# Side-chain choices in a minibinder against APOBEC-3G

The target is the DNA dC->dU-editing enzyme APOBEC-3G from Laurasiatheria, or possibly a single domain of it: MEATPALEARPLMDEDTFHKNFSQELMPHKTYLCYEVELQEDDAWIPVDEFKGFLRNQGADTLEPRCHAELCLLELIPSWELDKERHYRVTCFISWSPCPDCASQLAAFLGKNSHLSLRVFASRIYTKLAGYETGLRQLQAAGAQITIMTSEEFEYCWKTFVDHQGTPFLPWADMDVNYQRQSMTLETILQNQEN

The starting design is a minibinder of 80 residues: SAAELAALSDAEQDGLVNRLIRERGRGNPEVRRAYETQRRRLREWRAIIASPSSSAAERRRARRLLYIYLDVIGEDLAYR

Modelled complex:
């Protein structure tokens, strides 16, 4: 009797997982990545809602995960069968900035896919591997926009990717101070062209 | 686990963070400051939970944040 709706609800992140991974005062071991896609139509960006969701590190048996969230995204994009004659913008809200290997692979992917542009909003800069600064410069040189998340991006992610059940977003402590500090660090990294 | 850490006394919880400060913050002022900030947050939320002037909503938020921070602290203690 009942017809199944054509649309299926996309998975949402629970509230505690969002706070744990995107709060800048914490240093969780996993990376979460929220993504969305927009199509360029004349002077506007039109959401492509079927290609919206979140990813996390995959694989768990050793000191390093099998698939970082960023690389999982790169494996997912071809399945979307985007029209290479049009232009799309992929926006990533990521809990840790890309490591050097992920930055290198993201840069190579953009070089091979001129129909895509990339914006990366990171909650915090991942500094634990040598070469992270060079990786971020390489990614910017490939055309990606790289910034630190503000309260605006955190609230957007709350509304869009979190199972908040109507609860309003309440900013965590020192969000603006953390933004200013991380942004200065990132700006310093990106202005250093010695690579 | 986060549940086990949340059952510890305030002094025991602070002691775990103090251990992280000494062990992981040695020679790394950025990491030391992060844990010192987390210790301060735990103290602030415990004070909100204990205060008779806190609203029920404030206590619920403080308990939730306390649990989240202890969860990550527990993961950090398990690594290395």
């Amino acid at each position: 009797m009942e017809a199944t709706p054509a649309l299926e609800a996309r998975p949402l992140m629970d509230e505690d997982t969002f706070h744990k991974n995107f709060s800048q005062e914490l240093m969780p071991h996993k990376t979460y990545l929220c993504y969305e896609v927009e199509l360029q139509e004349d002077d506007a960006w039109i959401p492509v809602d079927e290609f919206k969701g979140f990813l996390r590190n995959q694989g768990a048996d050793t000191l390093e995960p099998r698939c970082h969230a960023e690389l999982c995204l790169l494996e997912l994009i071809p399945s979307w069968e985007l029209d290479k004659e049009r232009h799309y913008r992929v926006t990533c809200f990521i809990s840790w900035s890309p490591c050097p290997d992920c930055a290198s692979q993201l840069a190579a992917f953009l070089g091979k896919n001129s129909h895509l542009s990339l914006r990366v909003f990171a909650s915090r800069i991942y500094t634990k591997l040598a070469g992270y600064e060079t990786g971020l410069r390489q990614l910017q040189a490939a055309g990606a926009q790289i910034t630190i998340m503000t309260s605006e991006e955190f609230e957007y992610c709350w509304k869009t990717f979190v199972d908040h059940q109507g609860t309003p977003f309440l900013p965590w402590a020192d969000m603006d101070v953390n933004y200013q500090r991380q942004s200065m660090t990132l700006e310093t990294i990106l202005q250093n062209q010695e690579n | 686990s986060a549940a086990e850490l949340a059952a510890l006394s305030d002094a025991e919880q602070d002691g775990l963070v103090n251990r992280l400060i000494r062990e992981r913050g040695r020679g790394n002022p950025e990491v030391r400051r992060a844990y010192e900030t987390q210790r301060r947050r735990l103290r602030e939320w415990r004070a909100i939970i204990a205060s008779p002037s806190s609203s029920a909503a404030e206590r619920r938020r403080a308990r939730r944040l306390l649990y989240i921070y202890l969860d990550v602290i527990g993961e950090d203690l398990a690594y290395r």

The site centres on target residues 15 to 29. A helix presents the acidic Glu15 and Asp16, followed by His19 and Lys20. The next loop carries Glu25, the hydrophobic Leu26 and Met27, and His29, while Leu170 and Asp174 join from later in the chain. The binder meets this mixed surface mainly with helices 3 and 4.

All structures here are computed, and every verdict on binding comes from rating a modelled interface rather than from measurement. Each mutant is made from, and compared with, the best design so far, called the working design.

## Helix 3 and the target loop

The first mutant, p.Gln38Ile, is predicted to leave binding about the same. In binder helix 3, Gln38 hydrogen-bonds to the backbone of target Glu25 and rests against target Leu26. Isoleucine keeps the Leu26 contact but cannot form that hydrogen bond, and binder Ala34 and Tyr35 also lose touch with target Met27. The contacts do not explain why these losses cost so little. Gln38 stays.

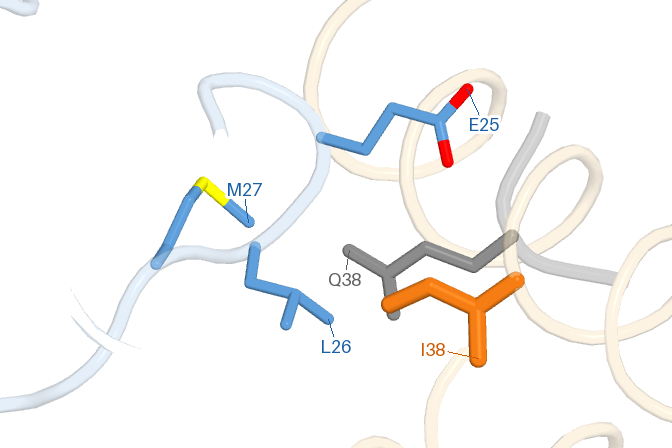
The p.Gln38Ile mutation, with the old side chain in gray, the new one in orange, and target Glu25, Leu26 and Met27 in blue. The close-ups each come from a single predicted structure, whose polar contacts are dashed; the text follows the consensus of the predictions, so the two can differ.

In the same helix, p.Arg40Leu is predicted to be harmless. Neither arginine nor leucine makes a lasting contact with the target, which probably explains why the charge is dispensable. With nothing gained, the working design keeps Arg40.

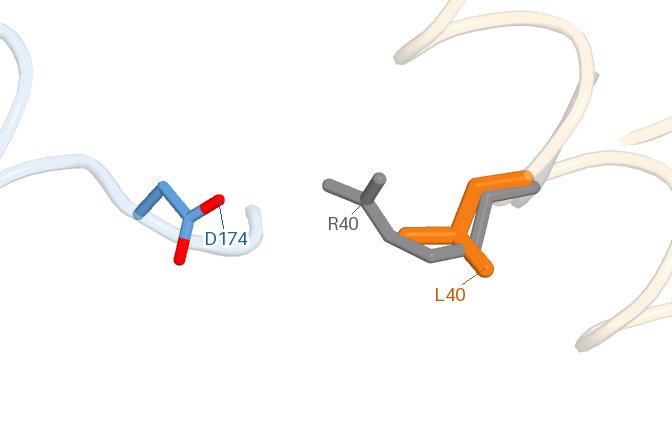
The binder's p.Arg40Leu mutation, shown with target Asp174.

## Helix 4 and the tail

The mutation p.Arg64Ile, in helix 4, is predicted to impair binding. Binder Arg64 lies against target Glu15 and forms salt bridges with it and with target Asp16, whereas isoleucine only grazes Asp16. Elsewhere, binder Glu30 gains a salt bridge to target Arg181 and binder Val31 meets target Met27, but these do not make up the difference. The cause could be the lost charge pairing, the placing of a branched hydrophobic group beside acidic residues, or both. Arg64 is retained.

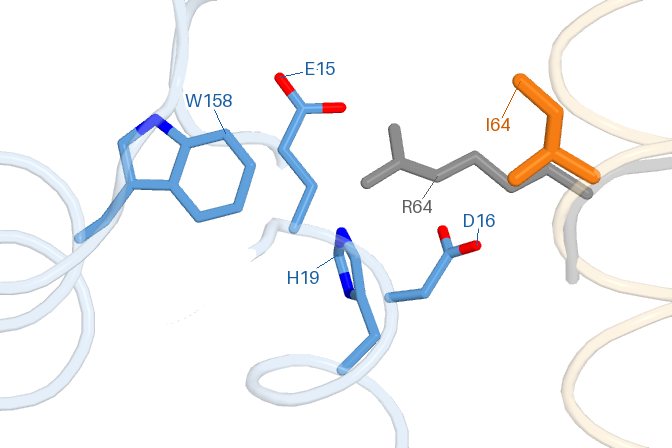
The p.Arg64Ile mutation with target Glu15, Asp16, His19 and Trp158.

In the binder's terminal loop, p.Tyr79Phe comes out level in the prediction. Either ring sits against target His29, so the tyrosine hydroxyl appears to add little. The mutation is not carried forward.

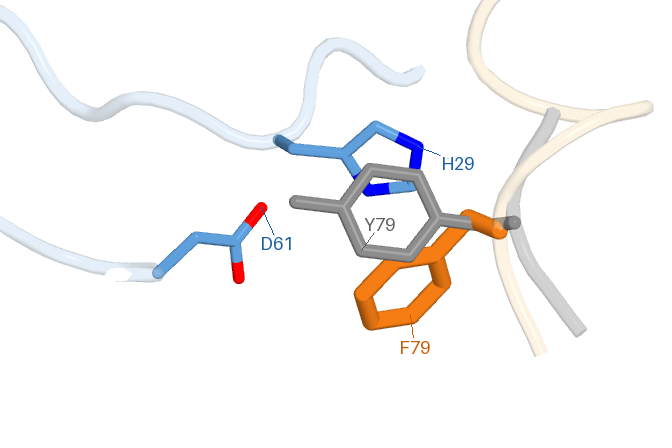
A close view of p.Tyr79Phe with target His29 and Asp61.

Back in helix 4, p.Val72Glu makes little difference to predicted binding. Binder Val72 touches target Lys20 and Leu26. Glutamate preserves these contacts, reaches target Pro28 and adds a salt bridge to Lys20. The cost of drawing a charged group out of water may offset the new pairing, especially as binder Asp71 and Glu75 already pair with that lysine. Valine remains.

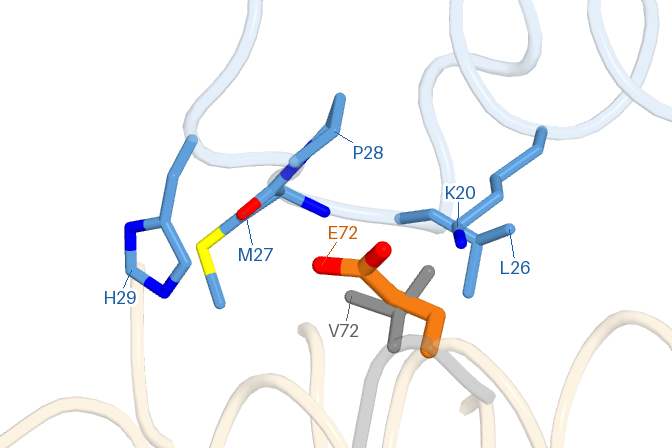
The p.Val72Glu mutation with target Lys20, Leu26, Met27, Pro28 and His29.

## Helix 3 and the surfaces away from the site

The helix 3 mutant p.Ala34Leu comes out ahead in the prediction. Binder Ala34 contacts only target Met27, while leucine lies against target Glu25 as well. The larger hydrophobic side chain plausibly covers more of the loop, since both methionine and the carbon stem of glutamate offer nonpolar surface. This mutant becomes the working design.

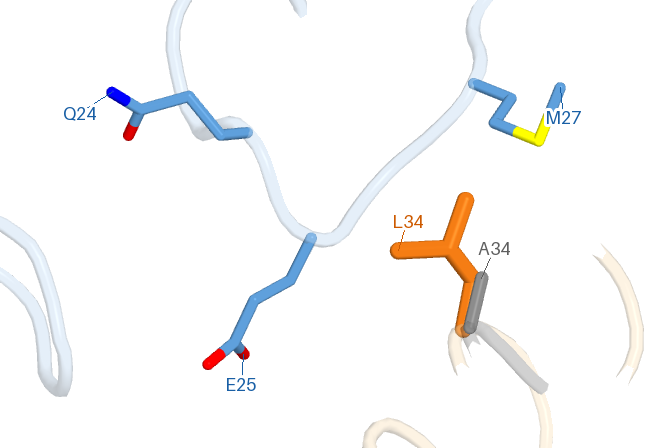
The p.Ala34Leu mutation with target Gln24, Glu25 and Met27.

In helix 2, p.Arg24Lys is predicted to be neutral. The exchange conserves the positive charge at a position where neither side chain engages the target. The working design keeps Arg24.

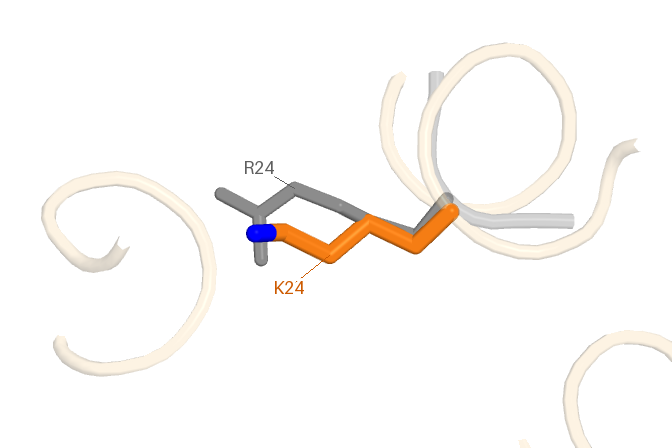
The p.Arg24Lys mutation, with no target residue near enough to be drawn.

Predicted binding also holds steady with p.Ala56Glu, in helix 4. This mutation adds a negative charge, but glutamate, like alanine before it, finds no consistent partner on the target. It is not adopted.

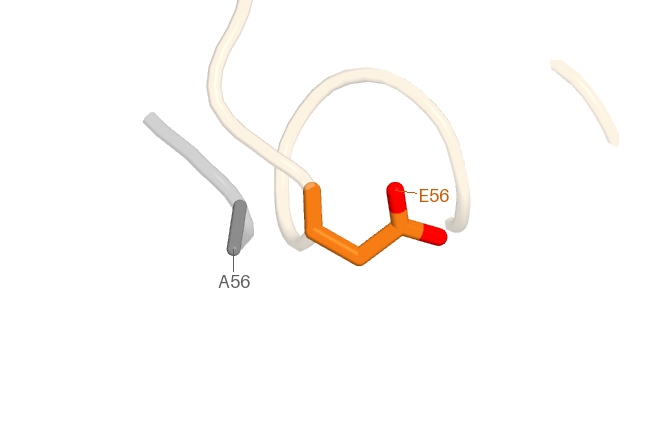
A close view of p.Ala56Glu, with no target residue within drawing range.

## The edges of the target loop

The helix 4 mutation p.Asp76Asn is predicted to improve binding greatly. Binder Asp76 hydrogen-bonds to target His29 in the starting design, but in the working design it only brushes His29 and Met27. Asparagine forms a hydrogen bond to the backbone of target Met27. Binder Glu75 also gains one to the backbone of target His29, while binder Arg41 and Tyr69 cease to pack against target Glu25, though their polar links to it persist.

Asparagine is nearly the same size as aspartate, but it is uncharged and can donate hydrogen bonds as well as accept them. A reasonable inference is that the neutral amide settles against the loop backbone more readily than a carboxylate does. Asn76 joins Leu34 in the working design.

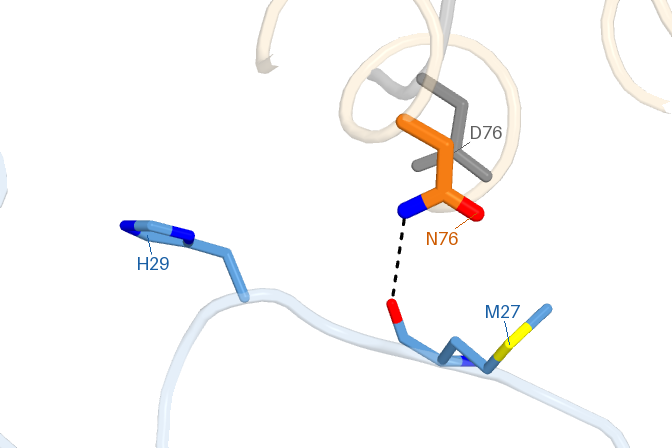
The p.Asp76Asn mutation with target Met27 and His29.

With p.Glu30Asp, in helix 3, the prediction is essentially unchanged. Binder Glu30 makes only a glancing contact with target Gln182, and the shorter aspartate has no stable contact at all. There seems to be little to lose here, and Glu30 stays.

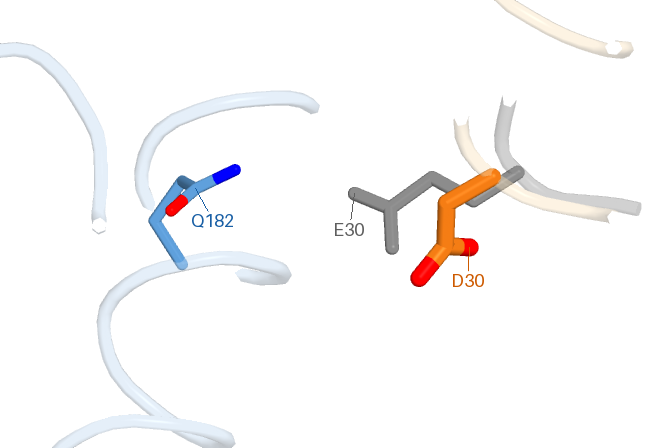
The binder's p.Glu30Asp mutation, shown with target Gln182.

Further along helix 3, p.Thr37Ser is predicted to be harmless. Binder Thr37 rests on target Glu25, and serine, which lacks its methyl group, keeps that contact and adds a hydrogen bond. Binder Arg41 and Tyr69 also resume packing against Glu25. These additions bring no clear predicted benefit, so Thr37 is kept.

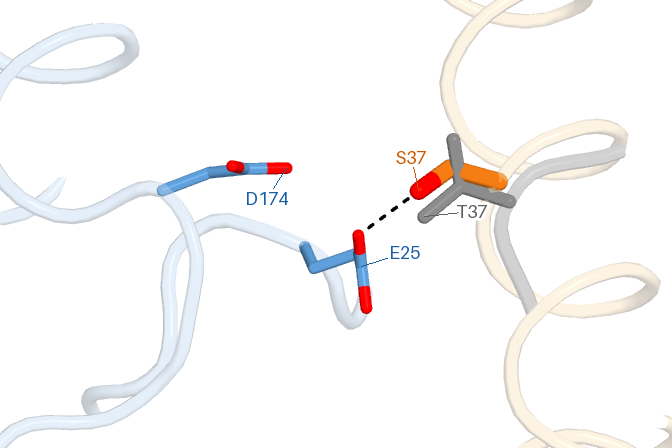
The p.Thr37Ser mutation with target Glu25 and Asp174.

## The middle of helix 4

The mutant p.Arg64Asn comes out about even with the working design in the prediction. Asparagine gives up the arginine's packing on target Glu15 and its salt bridges to target Glu15 and Asp16, leaving a faint contact with Asp16. Isoleucine loses the same interactions and falls behind, so the salt bridges alone are unlikely to explain that result. A polar side chain may suit this acidic patch better, or the binder's Leu34 and Asn76 may now cushion the loss. Because the two mutants have different backgrounds, the question remains open. Arg64 stays.

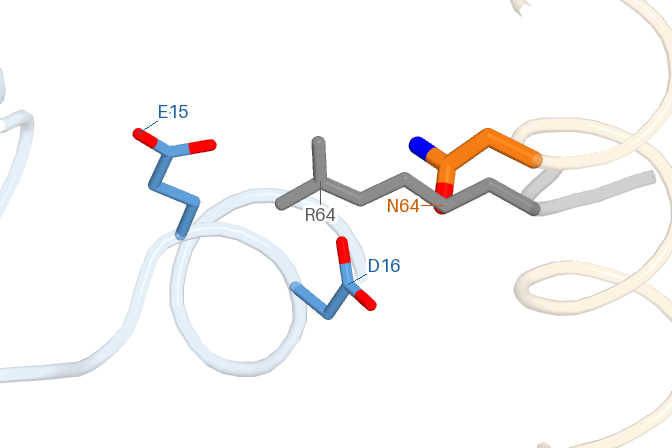
The p.Arg64Asn mutation with target Glu15 and Asp16.

The mutation p.Tyr69Asp is predicted to be very harmful. Binder Tyr69 hydrogen-bonds to target Glu25 and lies against target Leu26, whereas aspartate scarcely reaches Leu26. The effects spread: binder Leu34 loses target Glu25, and binder Ile68 loses target His19. The salt bridge to target Asp174 passes from binder Arg41 to Arg40, and Arg41 regains packing on Glu25. A short acid probably leaves a gap where the ring was and brings negative charge near Glu25. The working design retains Tyr69.

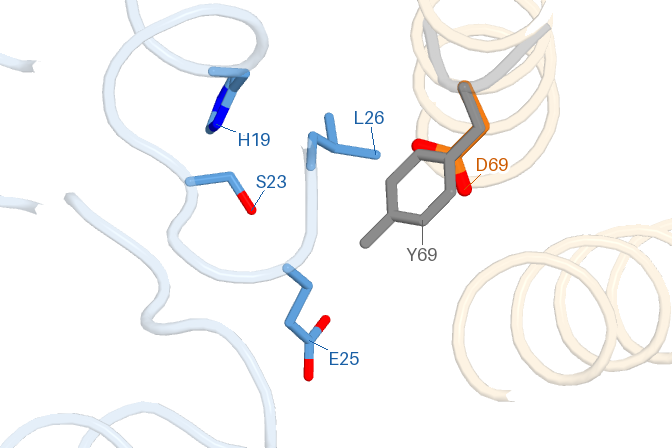
The p.Tyr69Asp mutation with target His19, Ser23, Glu25 and Leu26.

At the neighbouring position, p.Ile68Phe comes out far behind in the prediction. Binder Ile68 fits against Asp16, His19 and Lys20 on the target helix. Phenylalanine keeps Asp16 and His19 but loses Lys20, and renewed packing of binder Arg41 and Tyr69 on target Glu25 does not compensate. Both side chains are hydrophobic, which suggests that the broad, flat ring is a poor match for the space. The mutant is set aside.

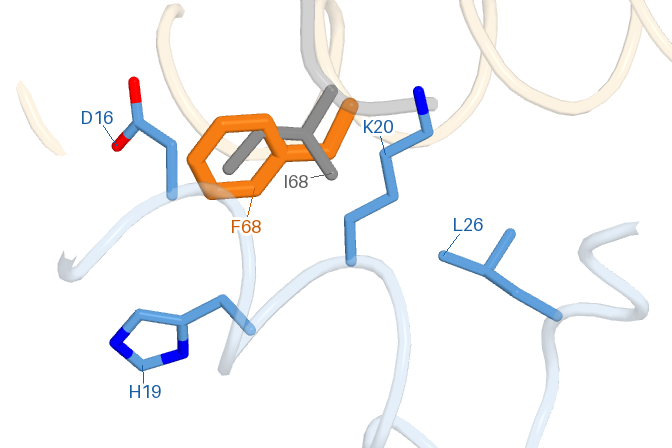
The p.Ile68Phe mutation with target Asp16, His19, Lys20 and Leu26.

Another substitution there, p.Ile68Lys, is predicted to impair binding severely. Lysine touches target His19 and Lys20 as isoleucine does, and it forms a salt bridge to target Asp16 and a hydrogen bond to His19. Meanwhile, binder Arg64 loses its salt bridges to target Glu15 and Asp16, although p.Arg64Asn suggests that this loss alone is tolerable. Confining a positive charge near target Lys20 may be the greater cost. Taken together, the two replacements imply a need for a compact nonpolar side chain, and Ile68 is kept.

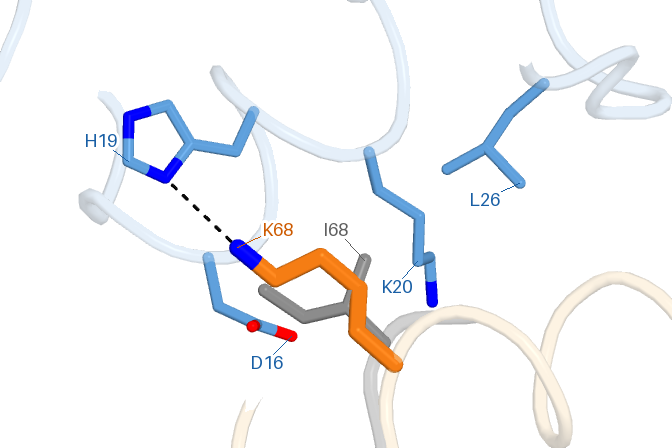
A close view of p.Ile68Lys with target Asp16, His19, Lys20 and Leu26.

One helical turn along, p.Val72Thr has no clear effect on predicted binding. Threonine resembles valine in shape and maintains its contacts with target Lys20 and Leu26. As with glutamate, the position accepts a polar group without evident benefit, so Val72 remains.

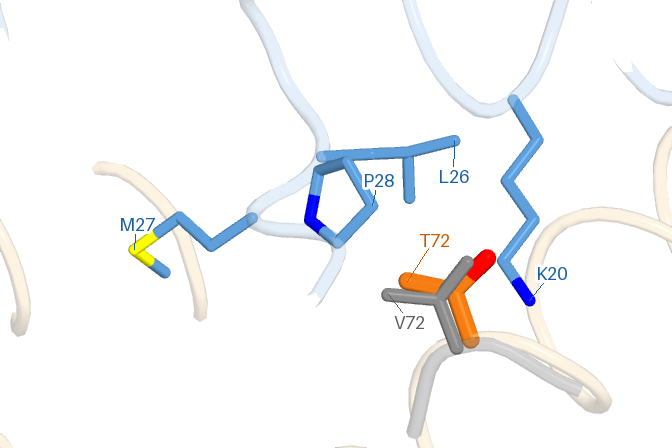
The p.Val72Thr mutation with target Lys20, Leu26, Met27 and Pro28.

## The interface as a whole

The best design is p.Ala34Leu + p.Asp76Asn. It comes out far ahead of the starting design in the prediction, and its interface is modelled with confidence.

Its sequence is: SAAELAALSDAEQDGLVNRLIRERGRGNPEVRRLYETQRRRLREWRAIIASPSSSAAERRRARRLLYIYLDVIGENLAYR

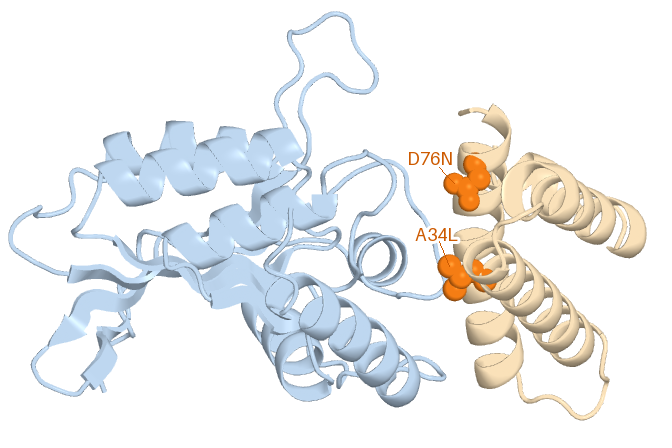
The whole final complex, with the target in pale blue, the binder in pale orange, and the side chains changed by p.Ala34Leu + p.Asp76Asn as orange spheres.

Against this target, the predictions favor a binder anchored by the middle of helix 4, with a compact hydrophobic Ile68 against the target helix and Tyr69 spanning target Glu25 and Leu26. They also favor fuller engagement of the loop around target Met27, through a larger nonpolar side chain at binder position 34 and, above all, a neutral amide at position 76 that can bond to the backbone.

Around this core, the model pairs binder Arg41 with target Glu25 and Asp174, and binder Asp71 with target Lys20, although no mutant tests either position directly. Binder position 64 accepts arginine or asparagine in the final background. Positions 37, 38, 72 and 79 tolerate the replacements tried, and changes away from the site offer no predicted gain.

The predictions argue against an aromatic ring or a positive charge at binder position 68, a short acid at 69, and isoleucine at 64. They also give no automatic reward for an extra salt bridge or hydrogen bond: the side chain that supplies it apparently has to suit the shape and polarity of its surroundings as well.